# Tuning a nanobody against a bacterial PDZ domain

The surface this nanobody covers combines helices, strands and a loop, with nonpolar side chains lying beside charged ones. It belongs to a PDZ domain-containing protein from a Deltaproteobacteria bacterium.

Target sequence: MEYPITPTDLRNLMSGEGGVDLERIVENGKQVAMRVVGVSPGTTAARLGARNGDTIETINDMPLSSVAEAYRIAAAVAKEPRIVIKGKRGDEPYETVLRFQA

Starting nanobody: QVQLVESGGSLVQPGGSLRLSCAASGRTSSIVKVGWFRQAPGKEREFVAAINWSSGSTNYADSAKGRFTLSRDNTKNTVYLQMNSLKPDDTAVYYCAALGLPFSDRYESDYEYWGQGTQVTVSS

A model of the two together, with the target as the first chain:
């Protein structure tokens, strides 16, 4: 799915006002993904297609493999025309594209 | 780029109350959440409570629920932890910490900035 976003939408998501939290998924002592939690109806996150239980494995092909990598990704995507989120919904791969409008 | 300074730690009798402060400075607009953690002698650091910087929503560890209240004064970039009905088991160094991304607030390894800690001692 592809969704238009504004800079305000991104700011809301990054500030925690967007109605989403991220929870680390650790396997064998290593972070392999993050899980979307805390999504509520009527929030920015819900409007942009986020669902509780979704996992996020990569953003713009950068793996969410540590907290440090997450901060690096956040800085990188602020400069891009789109943000491509990939992971799992249940057992099925999913992709969400967030596209900034000019 | 964010500095955190805790204050308010003291010696107090069981059943007493104490208010801790965490003053934030620097790039405080980058703060998403502020959390309080504590470490008793010989134990691992544990989560106590956290507040979302912008919304004011709070989460508490089970040991803190009903006794501790976390709040923020937006005009002073300061978070307050009001601790009531204190017990000897609450004796610890209390640390405030800040998150810069919308992570779950329970994992200390996710917190980017840390204060120096303030000692709370509950003893008769």
């Amino acid at each position: 799915m592809e969704y238009p976003i504004t800079p305000t939408d991104l700011r809301n998501l990054m500030s925690g006002e967007g109605g989403v939290d991220l929870e680390r998924i650790v396997e064998n002592g290593k972070q392999v993904a993050m899980r979307v939690v805390g999504v509520s109806p009527g929030t920015t996150a819900a409007r942009l297609g986020a669902r509780n239980g979704d996992t996020i494995e990569t953003i713009n092909d950068m793996p969410l493999s540590s907290v440090a990598e997450a901060y690096r990704i956040a800085a990188a995507v602020a400069k891009e025309p789109r943000i491509v989120i990939k992971g799992k919904r249940g057992d099925e791969p999913y992709e969400t594209v967030l596209r900034f409008q000019a | 780029q964010v500095q955190l300074v805790e204050s308010g730690g003291s010696l107090v009798q069981p059943g007493g109350s104490l208010r801790l402060s965490c003053a934030a400075s620097g790039r405080t607009s980058s703060i998403v959440k502020v959390g309080w953690f504590r470490q008793a002698p010989g134990k691992e650091r544990e989560f106590v409570a956290a507040i979302n910087w912008s919304s004011g929503s709070t989460n508490y560890a089970d040991s803190a629920k009903g006794r501790f209240t976390l709040s923020r004064d937006n005009t002073k970039n300061t978070v307050y932890l009001q601790m009531n009905s204190l017990k000897p088991d609450d004796t610890a160094v209390y640390y405030c910490a800040a998150l810069g991304l919308p992570f779950s607030d329970r994992y200390e390894s996710d917190y980017e900035y840390w204060g120096q800690g303030t000692q709370v001692t509950v003893s008769s």

Nothing here was measured in a lab: every structure and every outcome is a computer prediction. Each mutant is made from the best design so far and compared with it. Residues are numbered sequentially along each chain, without an antibody numbering scheme. They belong to the nanobody, whose binding loops are CDR1, CDR2 and CDR3, unless marked as the target's.

## The CDR3 loop

Q: Does Leu101 to Val with Tyr107 to Met gain or lose predicted affinity?

A: It loses affinity. Leu101 rests against the target's helical Ala70 and Tyr71, while Tyr107 only grazes target Glu23. The shorter valine may not reach the helix, but the mutant has no reliable pose, and neither mutation is tested alone.

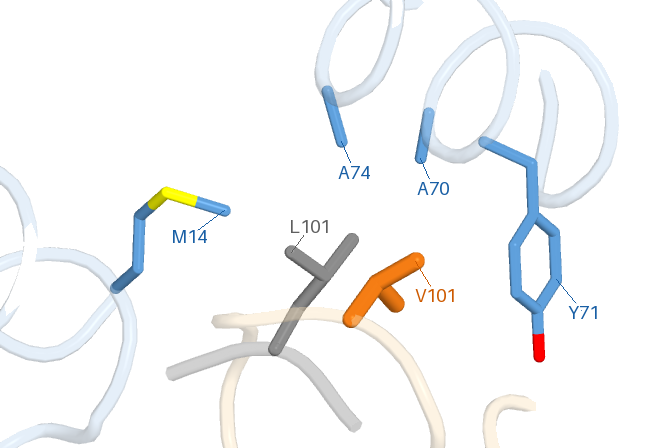
Leu101 to Val near target Ala70 and Tyr71, with the old side chain gray, the new one orange and target residues blue. Here and below, any dashes link polar atoms that lie close in one sampled model; the text counts only contacts that most of the models share.

Q: What does Gly100 to Asp with Leu101 to Lys do to the modelled strength of the complex?

A: It weakens it greatly. Gly100 makes a backbone hydrogen bond to target Tyr71, beside Leu101's nonpolar contact. No dependable pose emerges, but burying two charges against this patch is plausibly costly.

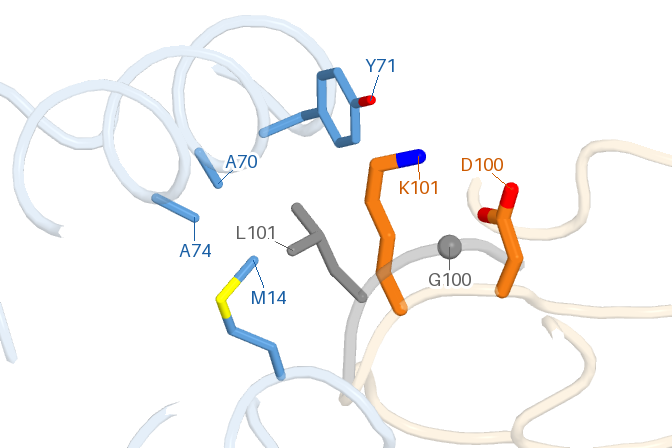
Gly100 to Asp and Leu101 to Lys near target Met14, Ala70, Tyr71 and Ala74.

Q: True or false: Arg106 to Gly with Tyr107 to Trp would boost predicted affinity.

A: False; it falls sharply, and the pose becomes uncertain. Arg106 has no stable target contact and Tyr107 hardly any, so contacts do not explain this. The loop's shape may be disturbed.

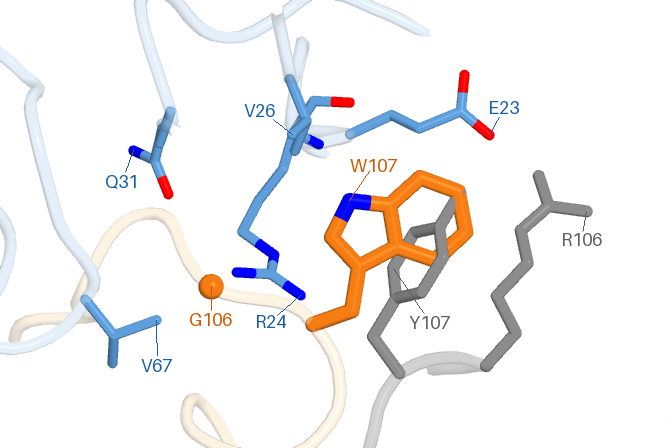
Arg106 to Gly and Tyr107 to Trp, overlaid on the earlier pose near target Glu23 and Arg24.

## Contacts across the binding loops

Q: Is Val32 to Asp with Asp110 to Asn predicted to gain or lose affinity?

A: It loses a great deal. Val32 in CDR1 leans on target Ser15. Asp110 in CDR3 touches target Val67 and forms a salt bridge with target Arg24. One mutation adds a charge and the other removes one; either could matter, and the mutant cannot be placed with confidence.

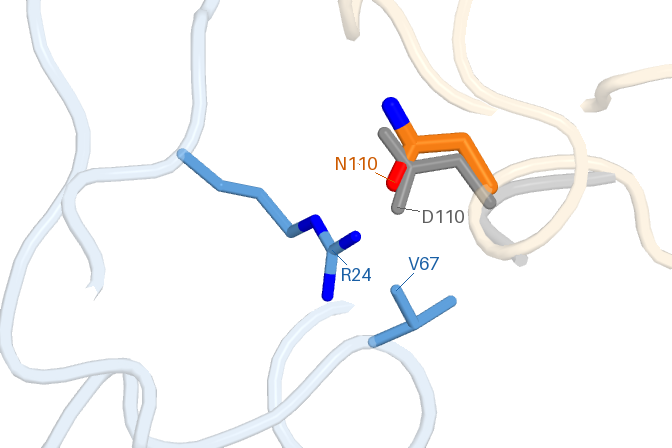
Asp110 to Asn, overlaid on the earlier pose near target Arg24 and Val67.

Q: How does Asn52 to Arg with Phe103 to Ser affect the complex's computed strength?

A: It weakens it, leaving the pose unresolved. Asn52 in CDR2 merely brushes target Ser15 and Gly16, whereas Phe103 sits among the target's nonpolar Leu22, Met34, Val67 and Ala70. Small, polar serine probably leaves that patch uncovered, though the arginine may contribute.

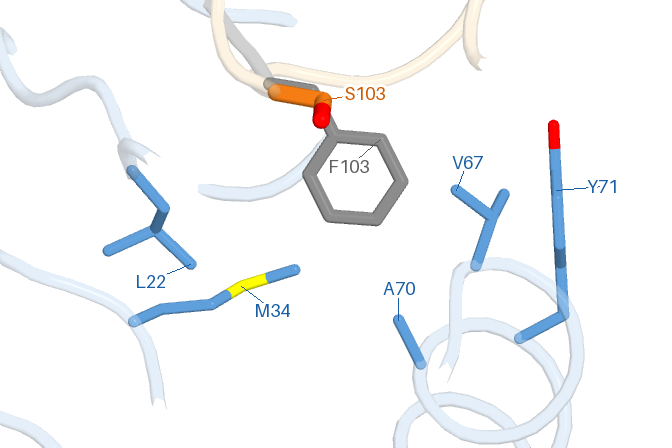
Phe103 to Ser near target Leu22, Met34, Val67 and Ala70.

Q: True or false: Pro102 to Leu with Tyr107 to Ile is expected to tighten binding.

A: False; predicted affinity goes down, with no trustworthy pose. Pro102 touches target Met14 and makes a backbone hydrogen bond with target Leu22. Its rigid ring may hold the loop ready for that bond, although Tyr107 changes too.

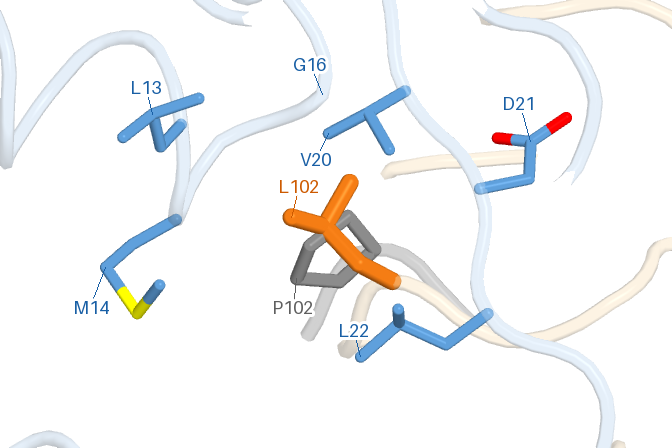
Pro102 to Leu near target Met14, Asp21 and Leu22.

Q: Does predicted affinity rise or fall with Lys33 to His and Asp110 to Tyr?

A: It falls, and the model finds no convincing pose. Lys33 in CDR1 forms a salt bridge with target Asp21, which the shorter, mostly neutral histidine is unlikely to keep. Asp110's bridge also goes, so the two effects cannot be separated.

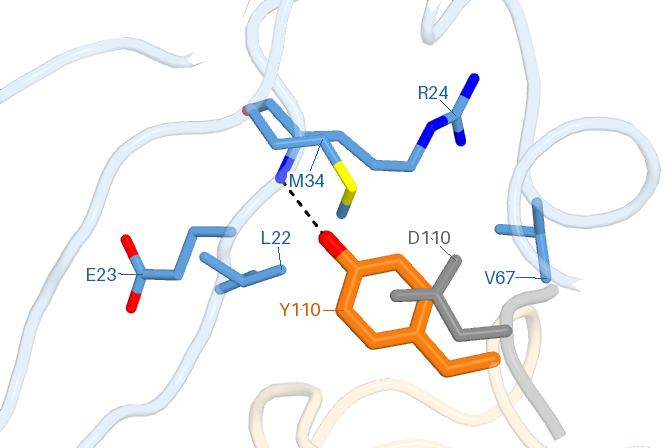
Asp110 to Tyr near target Arg24, Met34 and Val67.

Q: What does Asp110 to Arg alone do to the modelled complex?

A: It weakens it. A positive side chain replaces the negative partner of target Arg24. Repulsion is a reasonable inference, though there is no firm pose to confirm it.

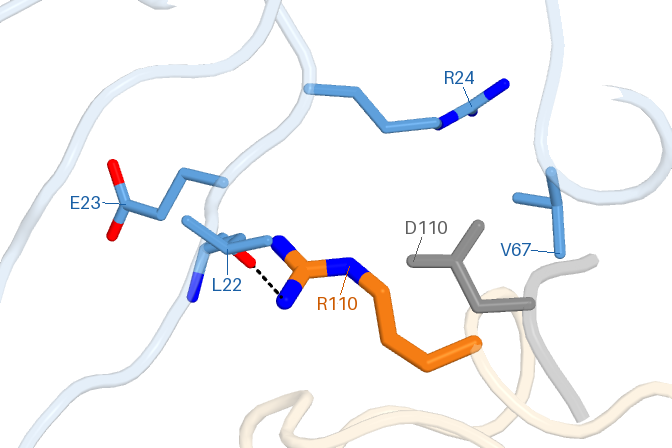
Asp110 to Arg near target Glu23, Arg24 and Val67.

## The nonpolar patch and its charged rim

Q: True or false: Phe103 to Leu would raise predicted affinity.

A: True; it goes up, and this becomes the best design so far. Leucine keeps target Met34 and Val67 but gives up the ring's contacts with target Leu22 and Ala70. Contacts alone do not explain the gain; a smaller nonpolar side chain may simply fit more comfortably.

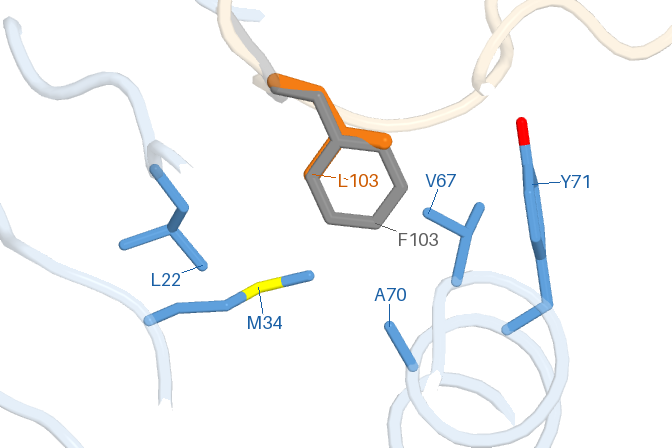
Phe103 to Leu near target Leu22, Met34, Val67 and Ala70.

Q: Does Lys33 to Glu with Ser54 to Lys gain or lose computed affinity?

A: It loses heavily, with no reliable pose. Glutamate would put a negative charge beside Lys33's partner, target Asp21, a likely source of repulsion. Ser54 in CDR2, which hydrogen-bonds to target Glu17, is also replaced, so the cause is not isolated.

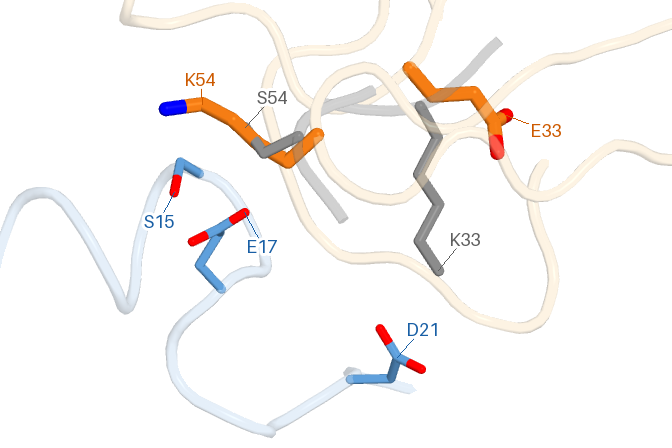
Lys33 to Glu and Ser54 to Lys near target Ser15, Glu17 and Asp21.

Q: What does Leu103 to Phe with Asp110 to Gly do to predicted binding strength?

A: It weakens it greatly, and the pose is in doubt. The first mutation undoes the earlier gain. The second removes the side chain touching target Arg24 and Val67, and may also loosen the loop.

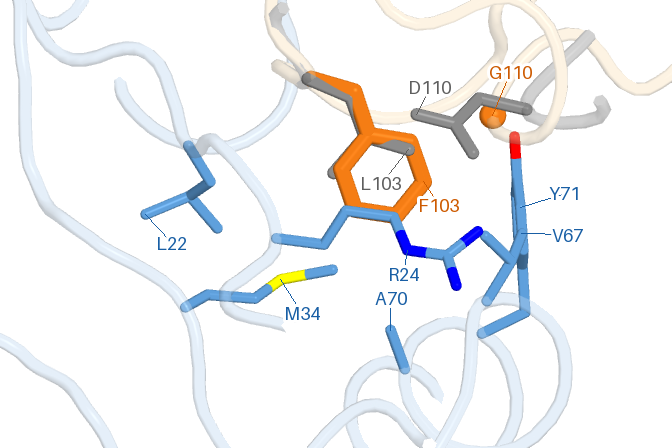
Leu103 to Phe and Asp110 to Gly near target Arg24, Met34 and Val67.

Q: True or false: Ser55 to Lys would improve modelled affinity.

A: False; it stays about level, and Ser55 is kept. Serine scarcely reaches target Glu17, while lysine lies against it and hydrogen-bonds to the backbone of target Gly16. Such contacts, probably exposed to water, may be worth little.

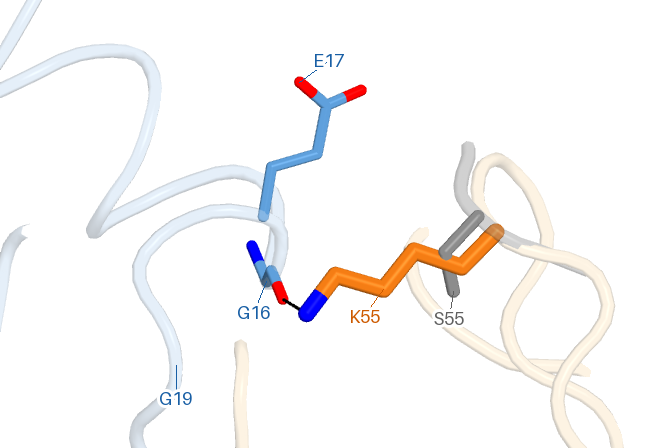
Ser55 to Lys near target Gly16, Glu17 and Gly19.

## CDR3 between helix and strand

Q: Is affinity expected to rise or fall with Leu101 to Ser and Tyr107 to Phe?

A: It falls steeply, leaving no dependable pose. Tyr107, at the fringe of target Glu23 and Arg24, loses only a hydroxyl. Removing leucine's nonpolar bulk from target Ala70 and Tyr71 seems the likelier cause.

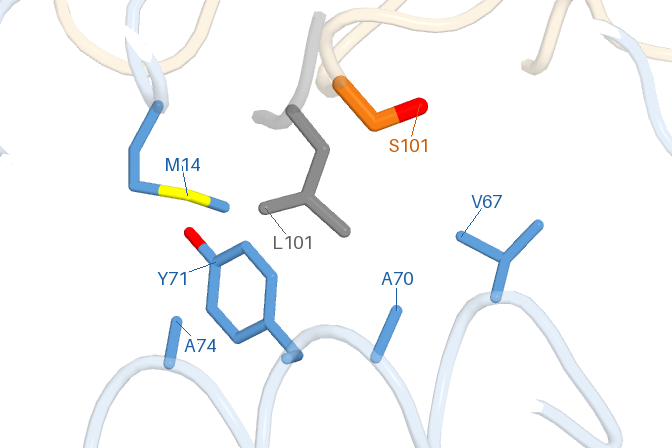
Leu101 to Ser near target Ala70, Tyr71 and Ala74.

Q: What does Asp110 to Val do to the complex's predicted strength?

A: Nothing notable, so Asp110 stays. Valine gives up the salt bridge with target Arg24 and only skims target Val67 and Tyr71, while Leu103 trades target Val67 for Leu22. The bridge therefore appears dispensable.

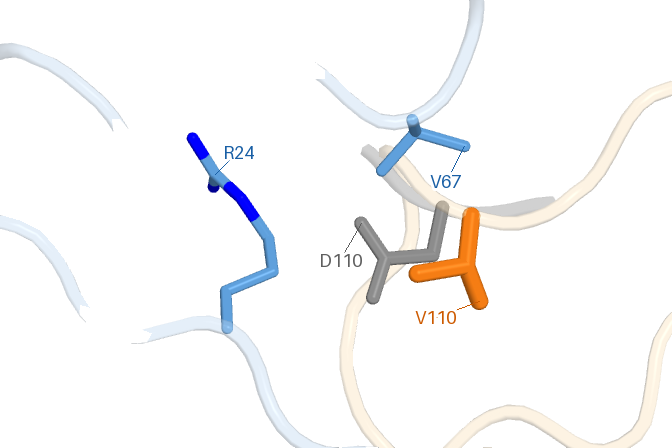
Asp110 to Val near target Arg24 and Val67.

Q: True or false: Pro102 to Ala with Leu103 to Phe would boost computed affinity.

A: False; it drops sharply, and the pose is unresolved. The less favored phenylalanine returns, and the proline ring against target Met14 is lost. This again suggests a role for proline, without isolating it.

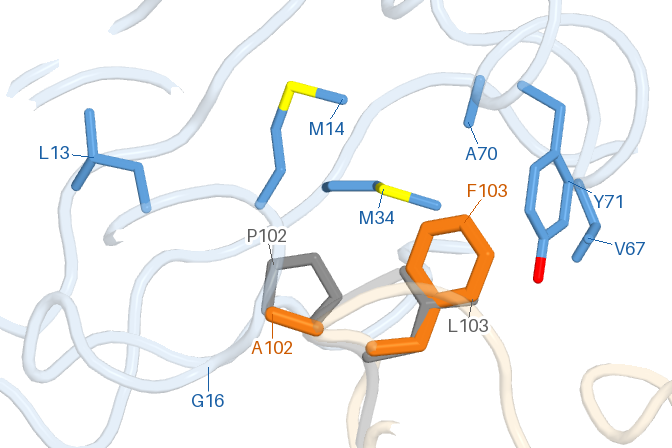
Pro102 to Ala and Leu103 to Phe near target Met14, Met34 and Val67.

## Around the target's Arg24, Tyr71 and Glu17

Q: Does Ser109 to Asp with Glu112 to Leu gain or lose predicted affinity?

A: It gains, and both CDR3 mutations carry forward. Ser109's hydrogen bond to target Arg24 gives way to a faint contact. Leu112 loses glutamate's hydrogen bond to target Tyr71 but still lies against it, and Tyr107 gains a hydrogen bond to target Glu23. Nonpolar contact with the ring or charge attraction to the arginine could each help.

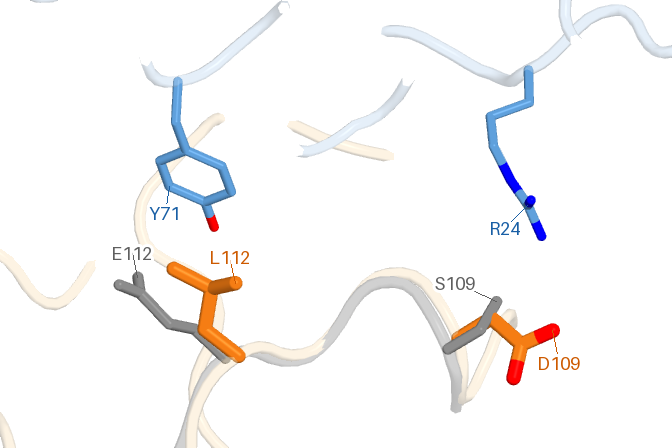
Ser109 to Asp and Glu112 to Leu near target Arg24 and Tyr71.

Q: What does Ser54 to Arg with Glu108 to Pro do to modelled binding strength?

A: It strengthens it, and both are kept. Arg54 loses serine's hydrogen bond but stays against target Glu17, whose charge complements it. Position 108 has no lasting target contact before or after, though proline may stiffen CDR3. Either could be responsible.

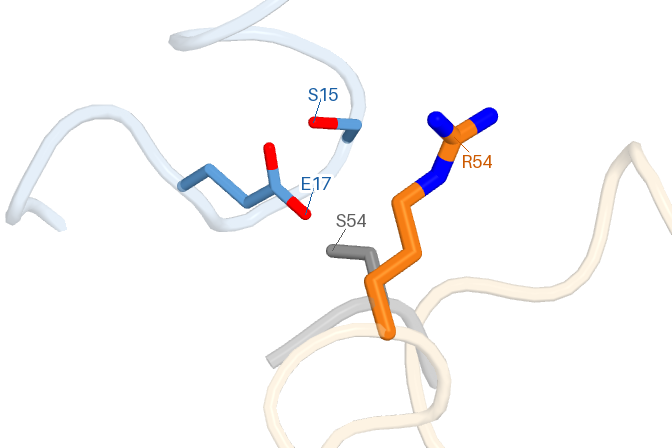
Ser54 to Arg near target Ser15 and Glu17.

Q: True or false: Gly100 to Leu with Asp110 to Phe would raise predicted affinity.

A: True; it goes up, and both carry forward. Leu100 keeps the backbone hydrogen bond to target Tyr71 and adds side-chain contact with it. Phe110 forfeits the salt bridge but lies against target Arg24, Met34 and Val67, and its backbone hydrogen-bonds to target Tyr71.

Nearby, Leu103 shifts from target Val67 to Leu22, Arg106 forms a salt bridge with target Glu23, and Tyr107 swaps its bond to that glutamate for contact with target Arg24. Broader nonpolar coverage plausibly helps, though neither mutation can be credited alone.

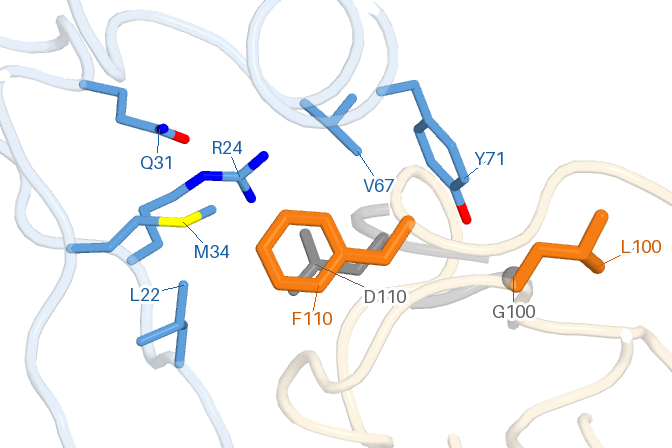
Gly100 to Leu and Asp110 to Phe near target Arg24, Met34, Val67 and Tyr71.

Q: Does Leu101 to Phe gain or lose computed affinity?

A: It loses a great deal, so Leu101 stays. The ring keeps target Ala70 and Tyr71 and adds target Met14 and Ala74. More contacts do not mean a better fit, and this site may be too tight for phenylalanine.

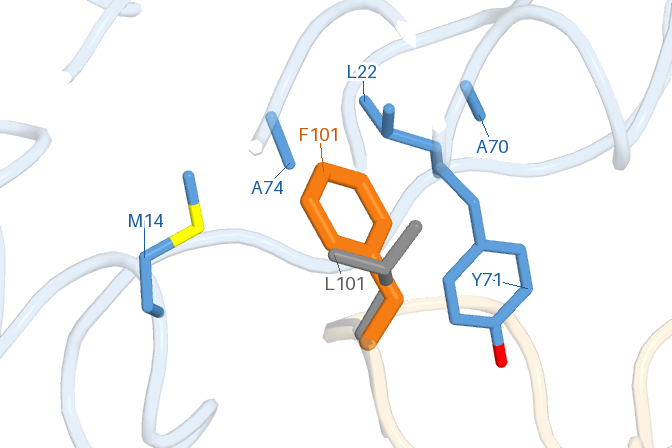
Leu101 to Phe near target Met14, Ala70, Tyr71 and Ala74.

## The whole interface

The best design overall carries Arg54, Leu100, Leu103, Pro108, Asp109, Phe110 and Leu112. It is predicted to bind far better than the starting nanobody, with a confidently modelled interface.

Final nanobody: QVQLVESGGSLVQPGGSLRLSCAASGRTSSIVKVGWFRQAPGKEREFVAAINWRSGSTNYADSAKGRFTLSRDNTKNTVYLQMNSLKPDDTAVYYCAALLLPLSDRYPDFYLYWGQGTQVTVSS

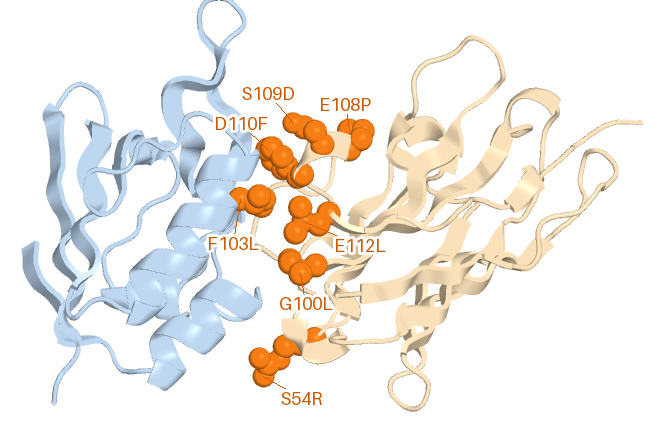
The final complex, with the target pale blue, the nanobody pale orange and side chains that differ from the start as orange spheres.

The predictions favor a CDR3 that covers the target's nonpolar patch with well-sized side chains: Leu101 on target Ala70 and Tyr71, Leu103 on target Leu22 and Met34, and Phe110 across target Arg24, Met34 and Val67. Leu100 and Leu112 also meet target Tyr71. Pro102 and Ser104 anchor the loop through backbone hydrogen bonds with target Leu22.

Around the rim, the favored design pairs opposite charges. Lys33, Arg54, Arg106 and Asp109 form salt bridges with the target's Asp21, Glu17, Glu23 and Arg24, respectively.

Single mutations argue against phenylalanine at 101 or 103 and arginine at 110. Less certainly, since the evidence comes from paired mutations, the predictions discourage small or polar residues at 101 and 103, acids at 32, 33 and 100, and replacing Pro102, Tyr107 or Lys33.